Mutating a minibinder against a CARD domain-containing protein

We start with a 63-residue minibinder that lays two helices against its target, a CARD domain-containing protein from Euacanthomorphacea. Every structure and outcome here is computed, with designs judged at the modelled interface, and none is measured.

Target sequence: TAQEKLFQVRSSFVDKVSDPVLNKLLDELLHCGVLTDSENEVLRAKPRADKARELIDTVRKKGVDASTELIKVLKANDPYCCRELGLC

Starting design: SPREKIEEILRRLVRIRRDLYSFPAELADEDPNDPEVQRMHRAVRAALAEVKAAQRELKALLQ

Predicted complex (target, then binder):
């Protein structure tokens, strides 16, 4: 499942995703409803590695559809990273 | 204007998606093998798909 894939790649995601890409992911996930306004504010304030860790954990814990959405927006915003992680 | 009304409807649909994306966490303490819990998961996934489909149709009117 998508949330299982996110758990498997968690370490690599935290290592590889840049802060600018994370901020784009936060915007997209807010706009489609995966993240609430409160979650977005908290995540955006964090340093890169914490932001990445907490983003992937927050989305994964919301289930398969939220996790699928993260993969989709990652593919759209950083297809190279998406492929390197084995999510595309 | 009709365009502004469509945009307002789209924003309301995002708020509904937010509730649907958050709902599976309400089932985290339930038995995942319980048929009623499984039915709730399926219903929420189906509702989410329908809201996303509705958004696609409405966004096409704004092109």
């Amino acid at each position: 499942t998508a949330q299982e894939k996110l758990f498997q790649v968690r370490s690599s995601f935290v290592d590889k995703v840049s802060d600018p890409v994370l901020n784009k992911l936060l915007d997209e996930l807010l706009h489609c409803g995966v993240l609430t306004d409160s979650e977005n504010e908290v995540l955006r304030a964090k340093p890169r590695a914490d932001k990445a860790r907490e983003l992937i954990d927050t989305v994964r814990k919301k289930g398969v559809d939220a996790s699928t959405e993260l993969i989709k927006v990652l593919k759209a915003n950083d297809p190279y990273c998406c492929r390197e992680l084995g999510l595309c | 204007s009709p365009r502004e009304k469509i945009e307002e409807i789209l924003r309301r649909l995002v708020r509904i998606r937010r509730d649907l994306y958050s709902f599976p966490a309400e089932l985290a303490d339930e038995d995942p093998n319980d048929p009623e819990v499984q039915r709730m998961h399926r219903a929420v996934r189906a509702a989410l798909a329908e809201v996303k489909a509705a958004q696609r149709e409405l966004k096409a009117l704004l092109q």

On the binder's first helix, Arg17 rests against target Cys32 and hydrogen-bonds to its backbone, Arg18 lies over target Gly33 and Thr36, and Tyr21 sits against target Gly33, Val34, Asp65 and Ala66. On the second helix, Arg45 contacts target Val64 and forms a salt bridge with Asp65, Leu48 leans on that same aspartate, and Lys52 pairs with target Glu69. Each step makes one mutation in the template, meaning the best binder design so far.

Step 1. Is alanine in place of Leu48 tolerated without loss of affinity? Prediction: No, modelled affinity falls sharply. Leucine rests against target Asp65, whereas the alanine variant cannot be placed on the target with confidence. A lone methyl group is probably too small to support the second helix there. We keep leucine.

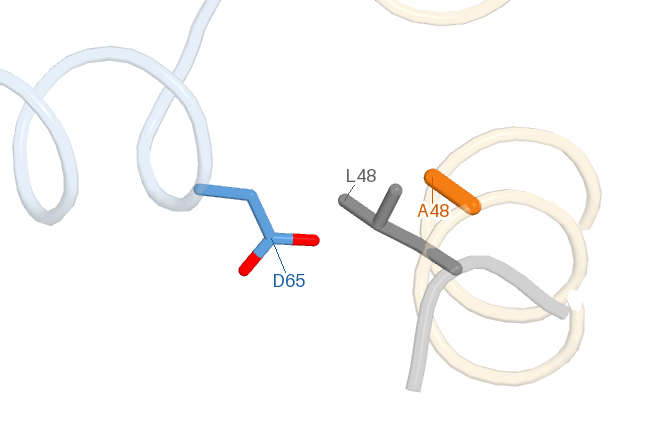
Alanine in place of binder Leu48 beside target Asp65, with the old side chain gray, the new one orange and the target blue. These views use one predicted model apiece and draw its polar contacts as dashes; the text follows the consensus of the predictions, so the two can differ.

Step 2. How would glutamine in place of Arg18 change the binder's engagement with the target? Prediction: It strengthens modelled engagement. Glutamine still lies over target Gly33 and Thr36 and adds a hydrogen bond to the backbone of Leu35, while binder Ser22 gains one to target Lys62. A neutral amide, able to donate and accept hydrogen bonds, seems well matched to this loop's backbone. This variant becomes the template.

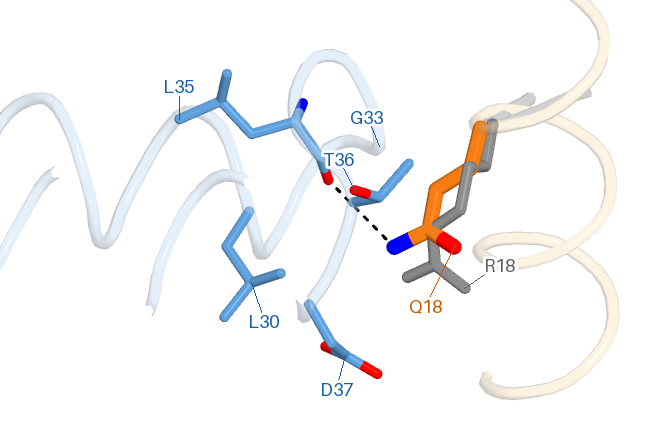
Glutamine in place of binder Arg18, with target Gly33, Leu35 and Thr36.

Step 3. Could you say whether glycine in place of Arg45 is favourable for binding? Prediction: Neutral, with computed binding about the same. Glycine only grazes target Asp65, giving up the salt bridge and the contact with Val64, and binder Ser22 loses its hydrogen bond. Apparently these interactions add little on balance. The template retains arginine.

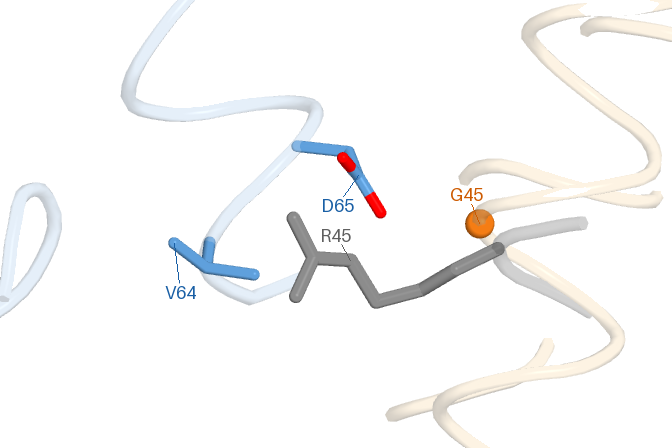
Glycine in place of binder Arg45, with target Val64 and Asp65.

Step 4. Can the binder take glycine in place of Gln18 without losing affinity? Prediction: No, affinity is expected to drop. Glycine merely brushes target Gly33, losing the contact with Thr36 and the bond to Leu35. The bond from binder Ser22 goes too, but that happens without cost in step 3, so the missing amide or glycine's flexibility is the likelier cause. Glutamine stays.

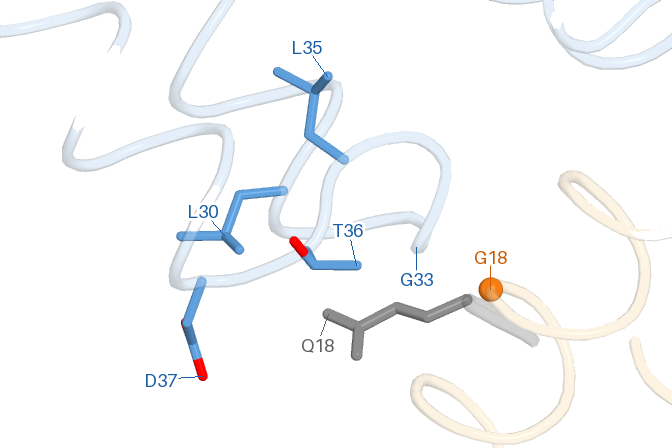
Glycine in place of binder Gln18, with target Gly33, Leu35 and Thr36.

Step 5. What would arginine in place of Tyr21 do to engagement? Prediction: It greatly weakens modelled engagement. The tyrosine spans target Gly33 and Val34 in the loop and Asp65 and Ala66 in a helix, and with arginine no reliable arrangement of the complex emerges. A flexible, charged chain presumably cannot stand in for a broad ring. The template is unchanged.

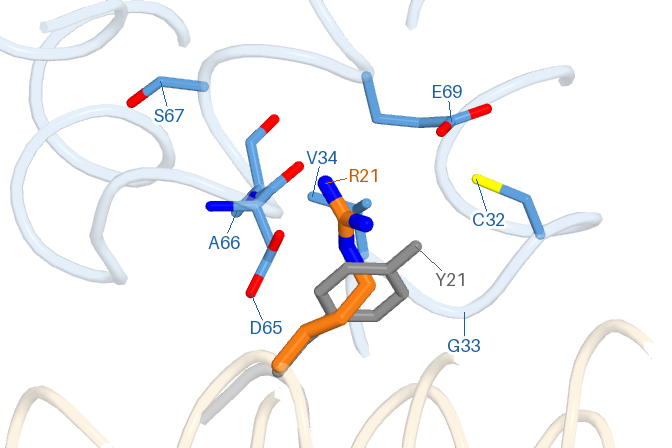
Arginine in place of binder Tyr21, laid onto the template's pose, with target Gly33, Val34, Asp65 and Ala66.

Step 6. Would you call leucine in place of Pro24 a favourable change? Prediction: Yes, computed binding improves. Both residues only skim the target, proline at Lys62 and leucine at Lys61 and Lys62. However, binder Ala25 now settles against both lysines, and binder Arg17 gains a salt bridge to target Glu69. Binder Ser22 loses its hydrogen bond and Arg45 its close packing. Proline disrupts helical hydrogen bonding, so removing it may let the first helix seat better. We carry leucine forward.

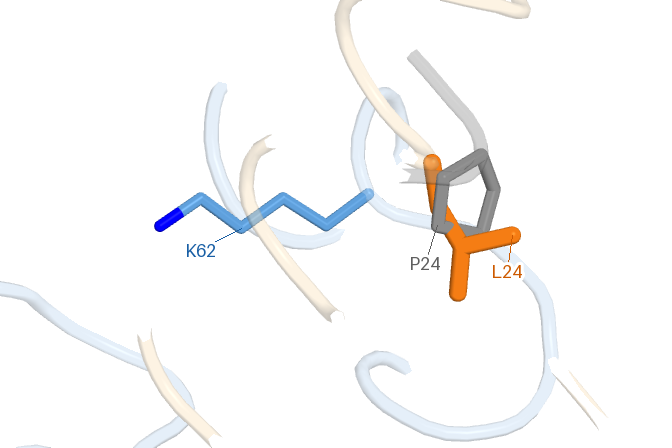
Leucine in place of binder Pro24, with target Lys62.

Step 7. Is phenylalanine in place of Leu48 tolerated with affinity intact? Prediction: No, the predicted loss is large. Where leucine meets target Asp65, the ring finds no lasting contact. Binder Tyr21 picks up target Lys62, but binder Arg17 and Lys52 both lose their salt bridges to target Glu69. Taken with alanine, this suggests a position sensitive to size and shape. Leucine remains.

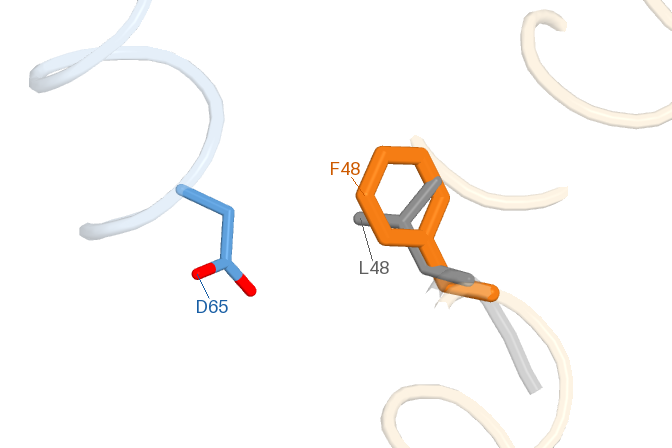
Phenylalanine in place of binder Leu48, with target Asp65.

Step 8. How would asparagine in place of Tyr21 alter engagement? Prediction: Modelled engagement is much weaker. Asparagine hydrogen-bonds to the backbone of target Gly33 and touches Lys62, but leaves Val34, Asp65 and Ala66. Binder Lys52 also parts from target Glu69. A new hydrogen bond apparently cannot repay the loss of the surface that the ring covers, and tyrosine stays.

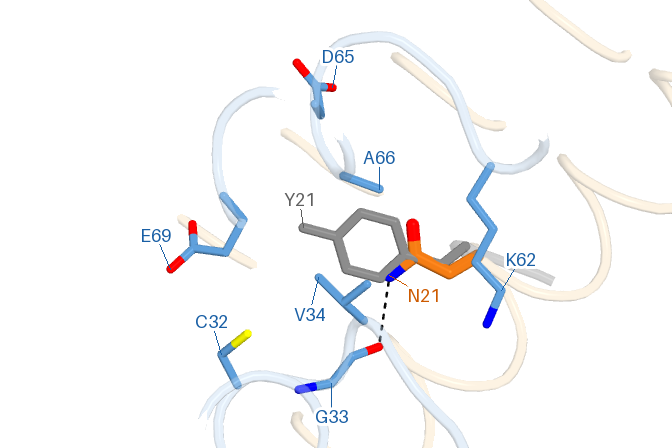
Asparagine in place of binder Tyr21, with target Gly33, Val34, Lys62, Asp65 and Ala66.

Step 9. May I ask whether glutamate in place of Tyr21 favours binding? Prediction: No, it is computed to be strongly unfavourable. The variant has no dependable placement, so we cannot read its contacts. Plausibly it both forfeits the ring's packing and brings a negative charge near target Asp65 and Glu69. We keep the template.

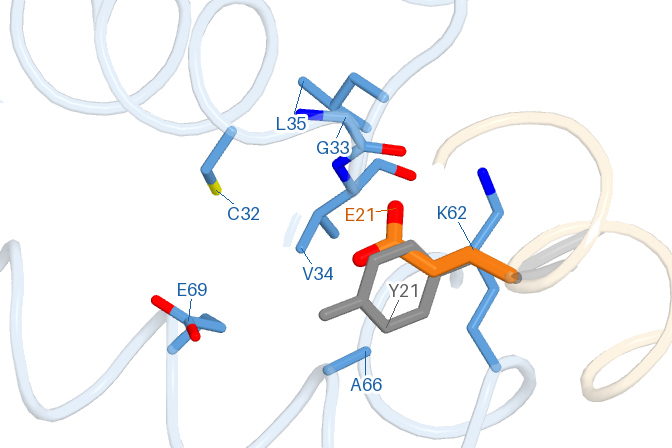
Glutamate in place of binder Tyr21, laid onto the template's pose, with target Gly33, Val34, Ala66 and Glu69.

Step 10. Does affinity hold with histidine in place of Lys52? Prediction: No, predicted affinity declines. Lysine pairs with target Glu69, while histidine makes no steady contact, probably because it is shorter and mostly uncharged. Binder Arg15 also loses a salt bridge to target Asp37, and binder Arg17 its packing against target Cys32 and its bridge to Glu69, although binder Tyr21 gains target Lys62. Lysine is retained.

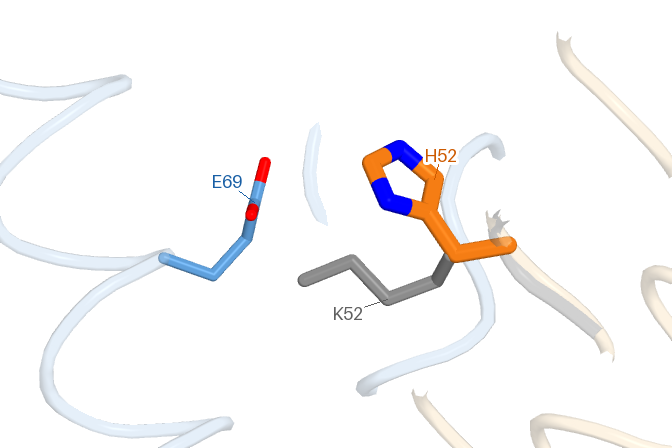
Histidine in place of binder Lys52, with target Glu69.

Step 11. How would leucine in place of Arg17 affect engagement? Prediction: It strengthens computed engagement. Arginine has a hydrogen bond to the backbone of target Cys32 and a salt bridge to Glu69, whereas leucine just brushes Cys32 and Gly33. Those contacts do not explain the gain. Binder Gln18 now presses against target Leu35, so perhaps the neighbouring fit improves. This variant becomes the template.

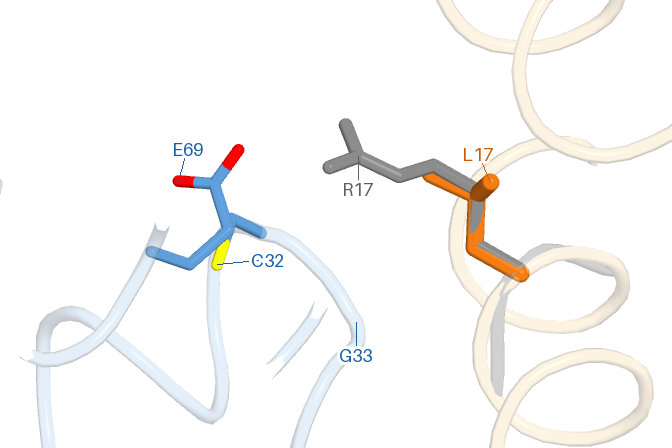
Leucine in place of binder Arg17, with target Cys32, Gly33 and Glu69.

Step 12. Is tyrosine in place of Leu24 tolerated without loss of affinity? Prediction: No, modelled affinity falls. Tyrosine lies against target Lys62 and Gly63, where leucine hardly reaches the surface, and binder Gln18 loses its packing against target Leu35. The bulky ring may nudge the helix out of position, so more local contact need not help. We keep leucine.

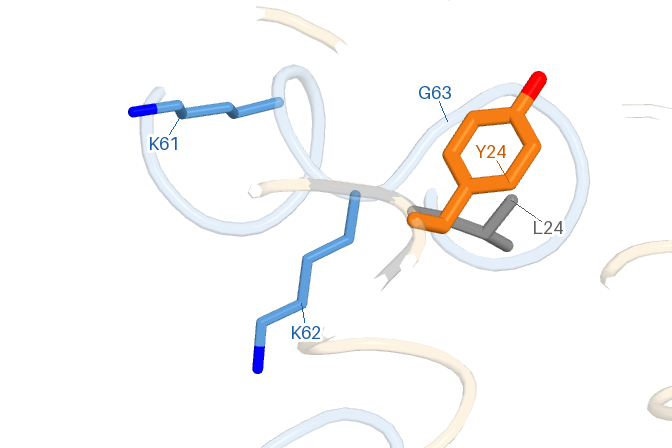
Tyrosine in place of binder Leu24, with target Lys61, Lys62 and Gly63.

Step 13. Could you say whether arginine in place of Gln18 is favourable in the present template? Prediction: No, it is unfavourable for computed binding. Arginine forms a salt bridge with target Asp37 and a hydrogen bond to the backbone of Leu30. It still touches target Gly33, but the bonds to the backbones of Gly33 and Leu35 go, as does the packing against Leu35 and Thr36. As in step 2, a close fit to the loop seems to matter more than charge. Glutamine stays.

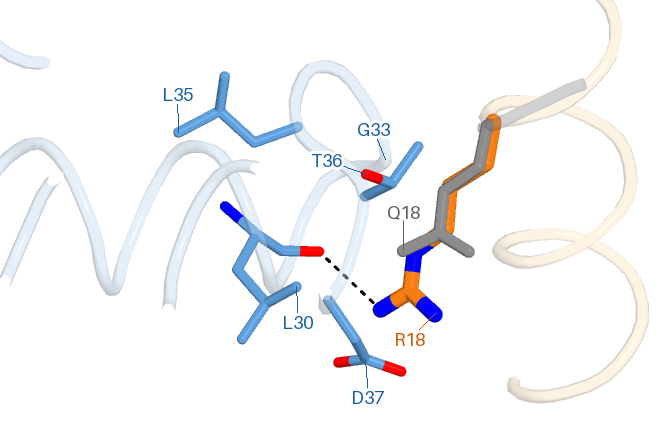
Arginine in place of binder Gln18, with target Leu30, Gly33, Leu35, Thr36 and Asp37.

Step 14. What would methionine in place of Pro2 do to engagement? Prediction: It leaves modelled engagement essentially unchanged. This position lies at the start of the first helix, and neither residue makes lasting contact with the target, which likely explains the indifference. The template keeps proline.

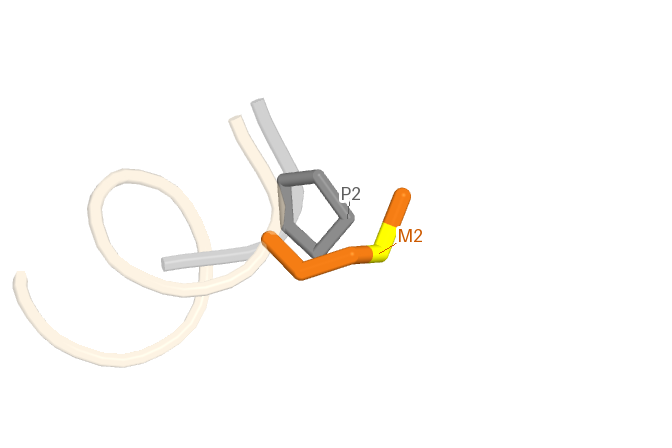
Methionine in place of binder Pro2, with no target residue near enough to draw.

Step 15. Would you judge alanine in place of Leu24 favourable for binding? Prediction: Neutral, with expected binding about the same. Like leucine, alanine only skims target Lys61 and Lys62. Binder Arg45 regains target Val64, while binder Gln18 loses its packing against target Leu35, so that loss alone is unlikely to explain step 12. The result also suggests that step 6 owes its gain mainly to removing proline. Leucine remains in the template.

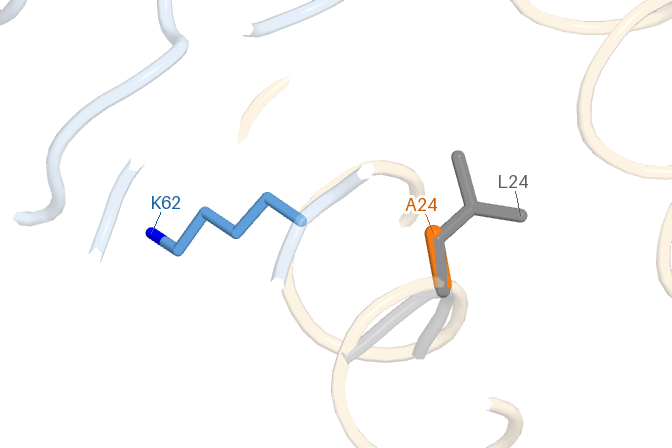
Alanine in place of binder Leu24, with target Lys62.

Step 16. Is histidine in place of Tyr21 tolerated without loss of affinity? Prediction: No, predicted affinity drops. Histidine holds on to target Val34, Asp65 and Ala66 but loses Gly33, which binder Leu17 now contacts. The penalty is milder than with arginine, asparagine or glutamate, suggesting that a smaller aromatic ring does part of tyrosine's job. Tyrosine is kept.

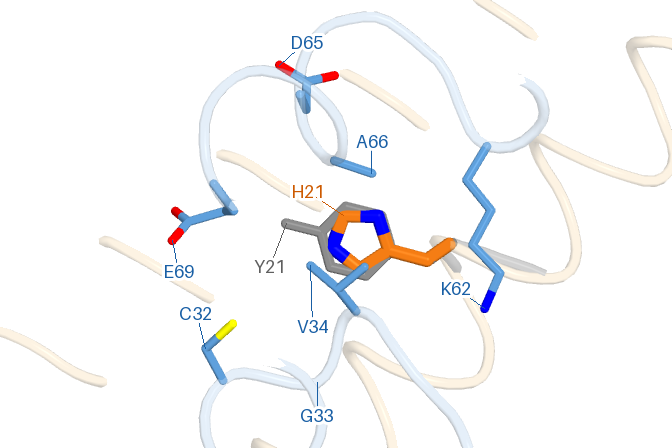
Histidine in place of binder Tyr21, with target Gly33, Val34, Asp65 and Ala66.

The best design overall carries leucine in place of Arg17, glutamine in place of Arg18 and leucine in place of Pro24. Its predicted binding is far better than that of the starting design, and its interface is modelled with confidence.

Final design: SPREKIEEILRRLVRILQDLYSFLAELADEDPNDPEVQRMHRAVRAALAEVKAAQRELKALLQ

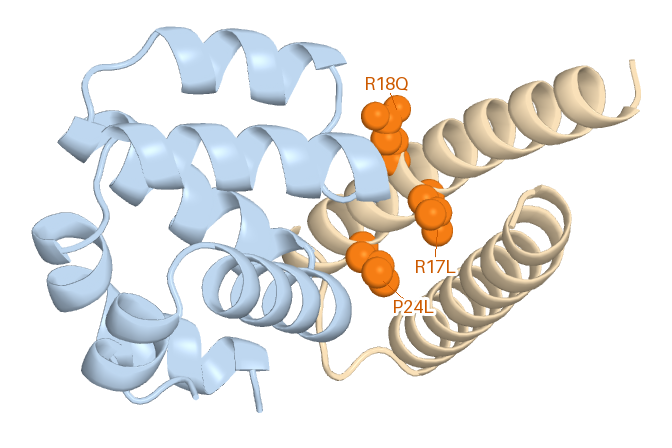
The whole final complex, with the target pale blue, the binder pale orange and the side chains that differ from the start as orange spheres.

So what does this target want from a binder? The predictions favour glutamine at binder position 18, bonding to the backbone of the target loop from Gly33 to Thr36, and tyrosine at 21, spanning that loop and target Asp65 and Ala66. On the second helix they favour a medium-sized aliphatic residue, leucine, at 48 and a long, positive lysine at 52 to reach target Glu69.

Around this core, they prefer leucine to arginine at binder position 17, and leucine or alanine at 24. In the final model, binder Ala25 rests against target Lys61 and Lys62, and binder Asp29 pairs with Lys61, though neither is tested by mutation. The salt bridge from binder Arg45 appears dispensable. The predictions argue against glycine or arginine at 18, proline or tyrosine at 24 and histidine at 21 or 52, and most strongly against alanine or phenylalanine at 48 and a polar or charged side chain without a ring at 21.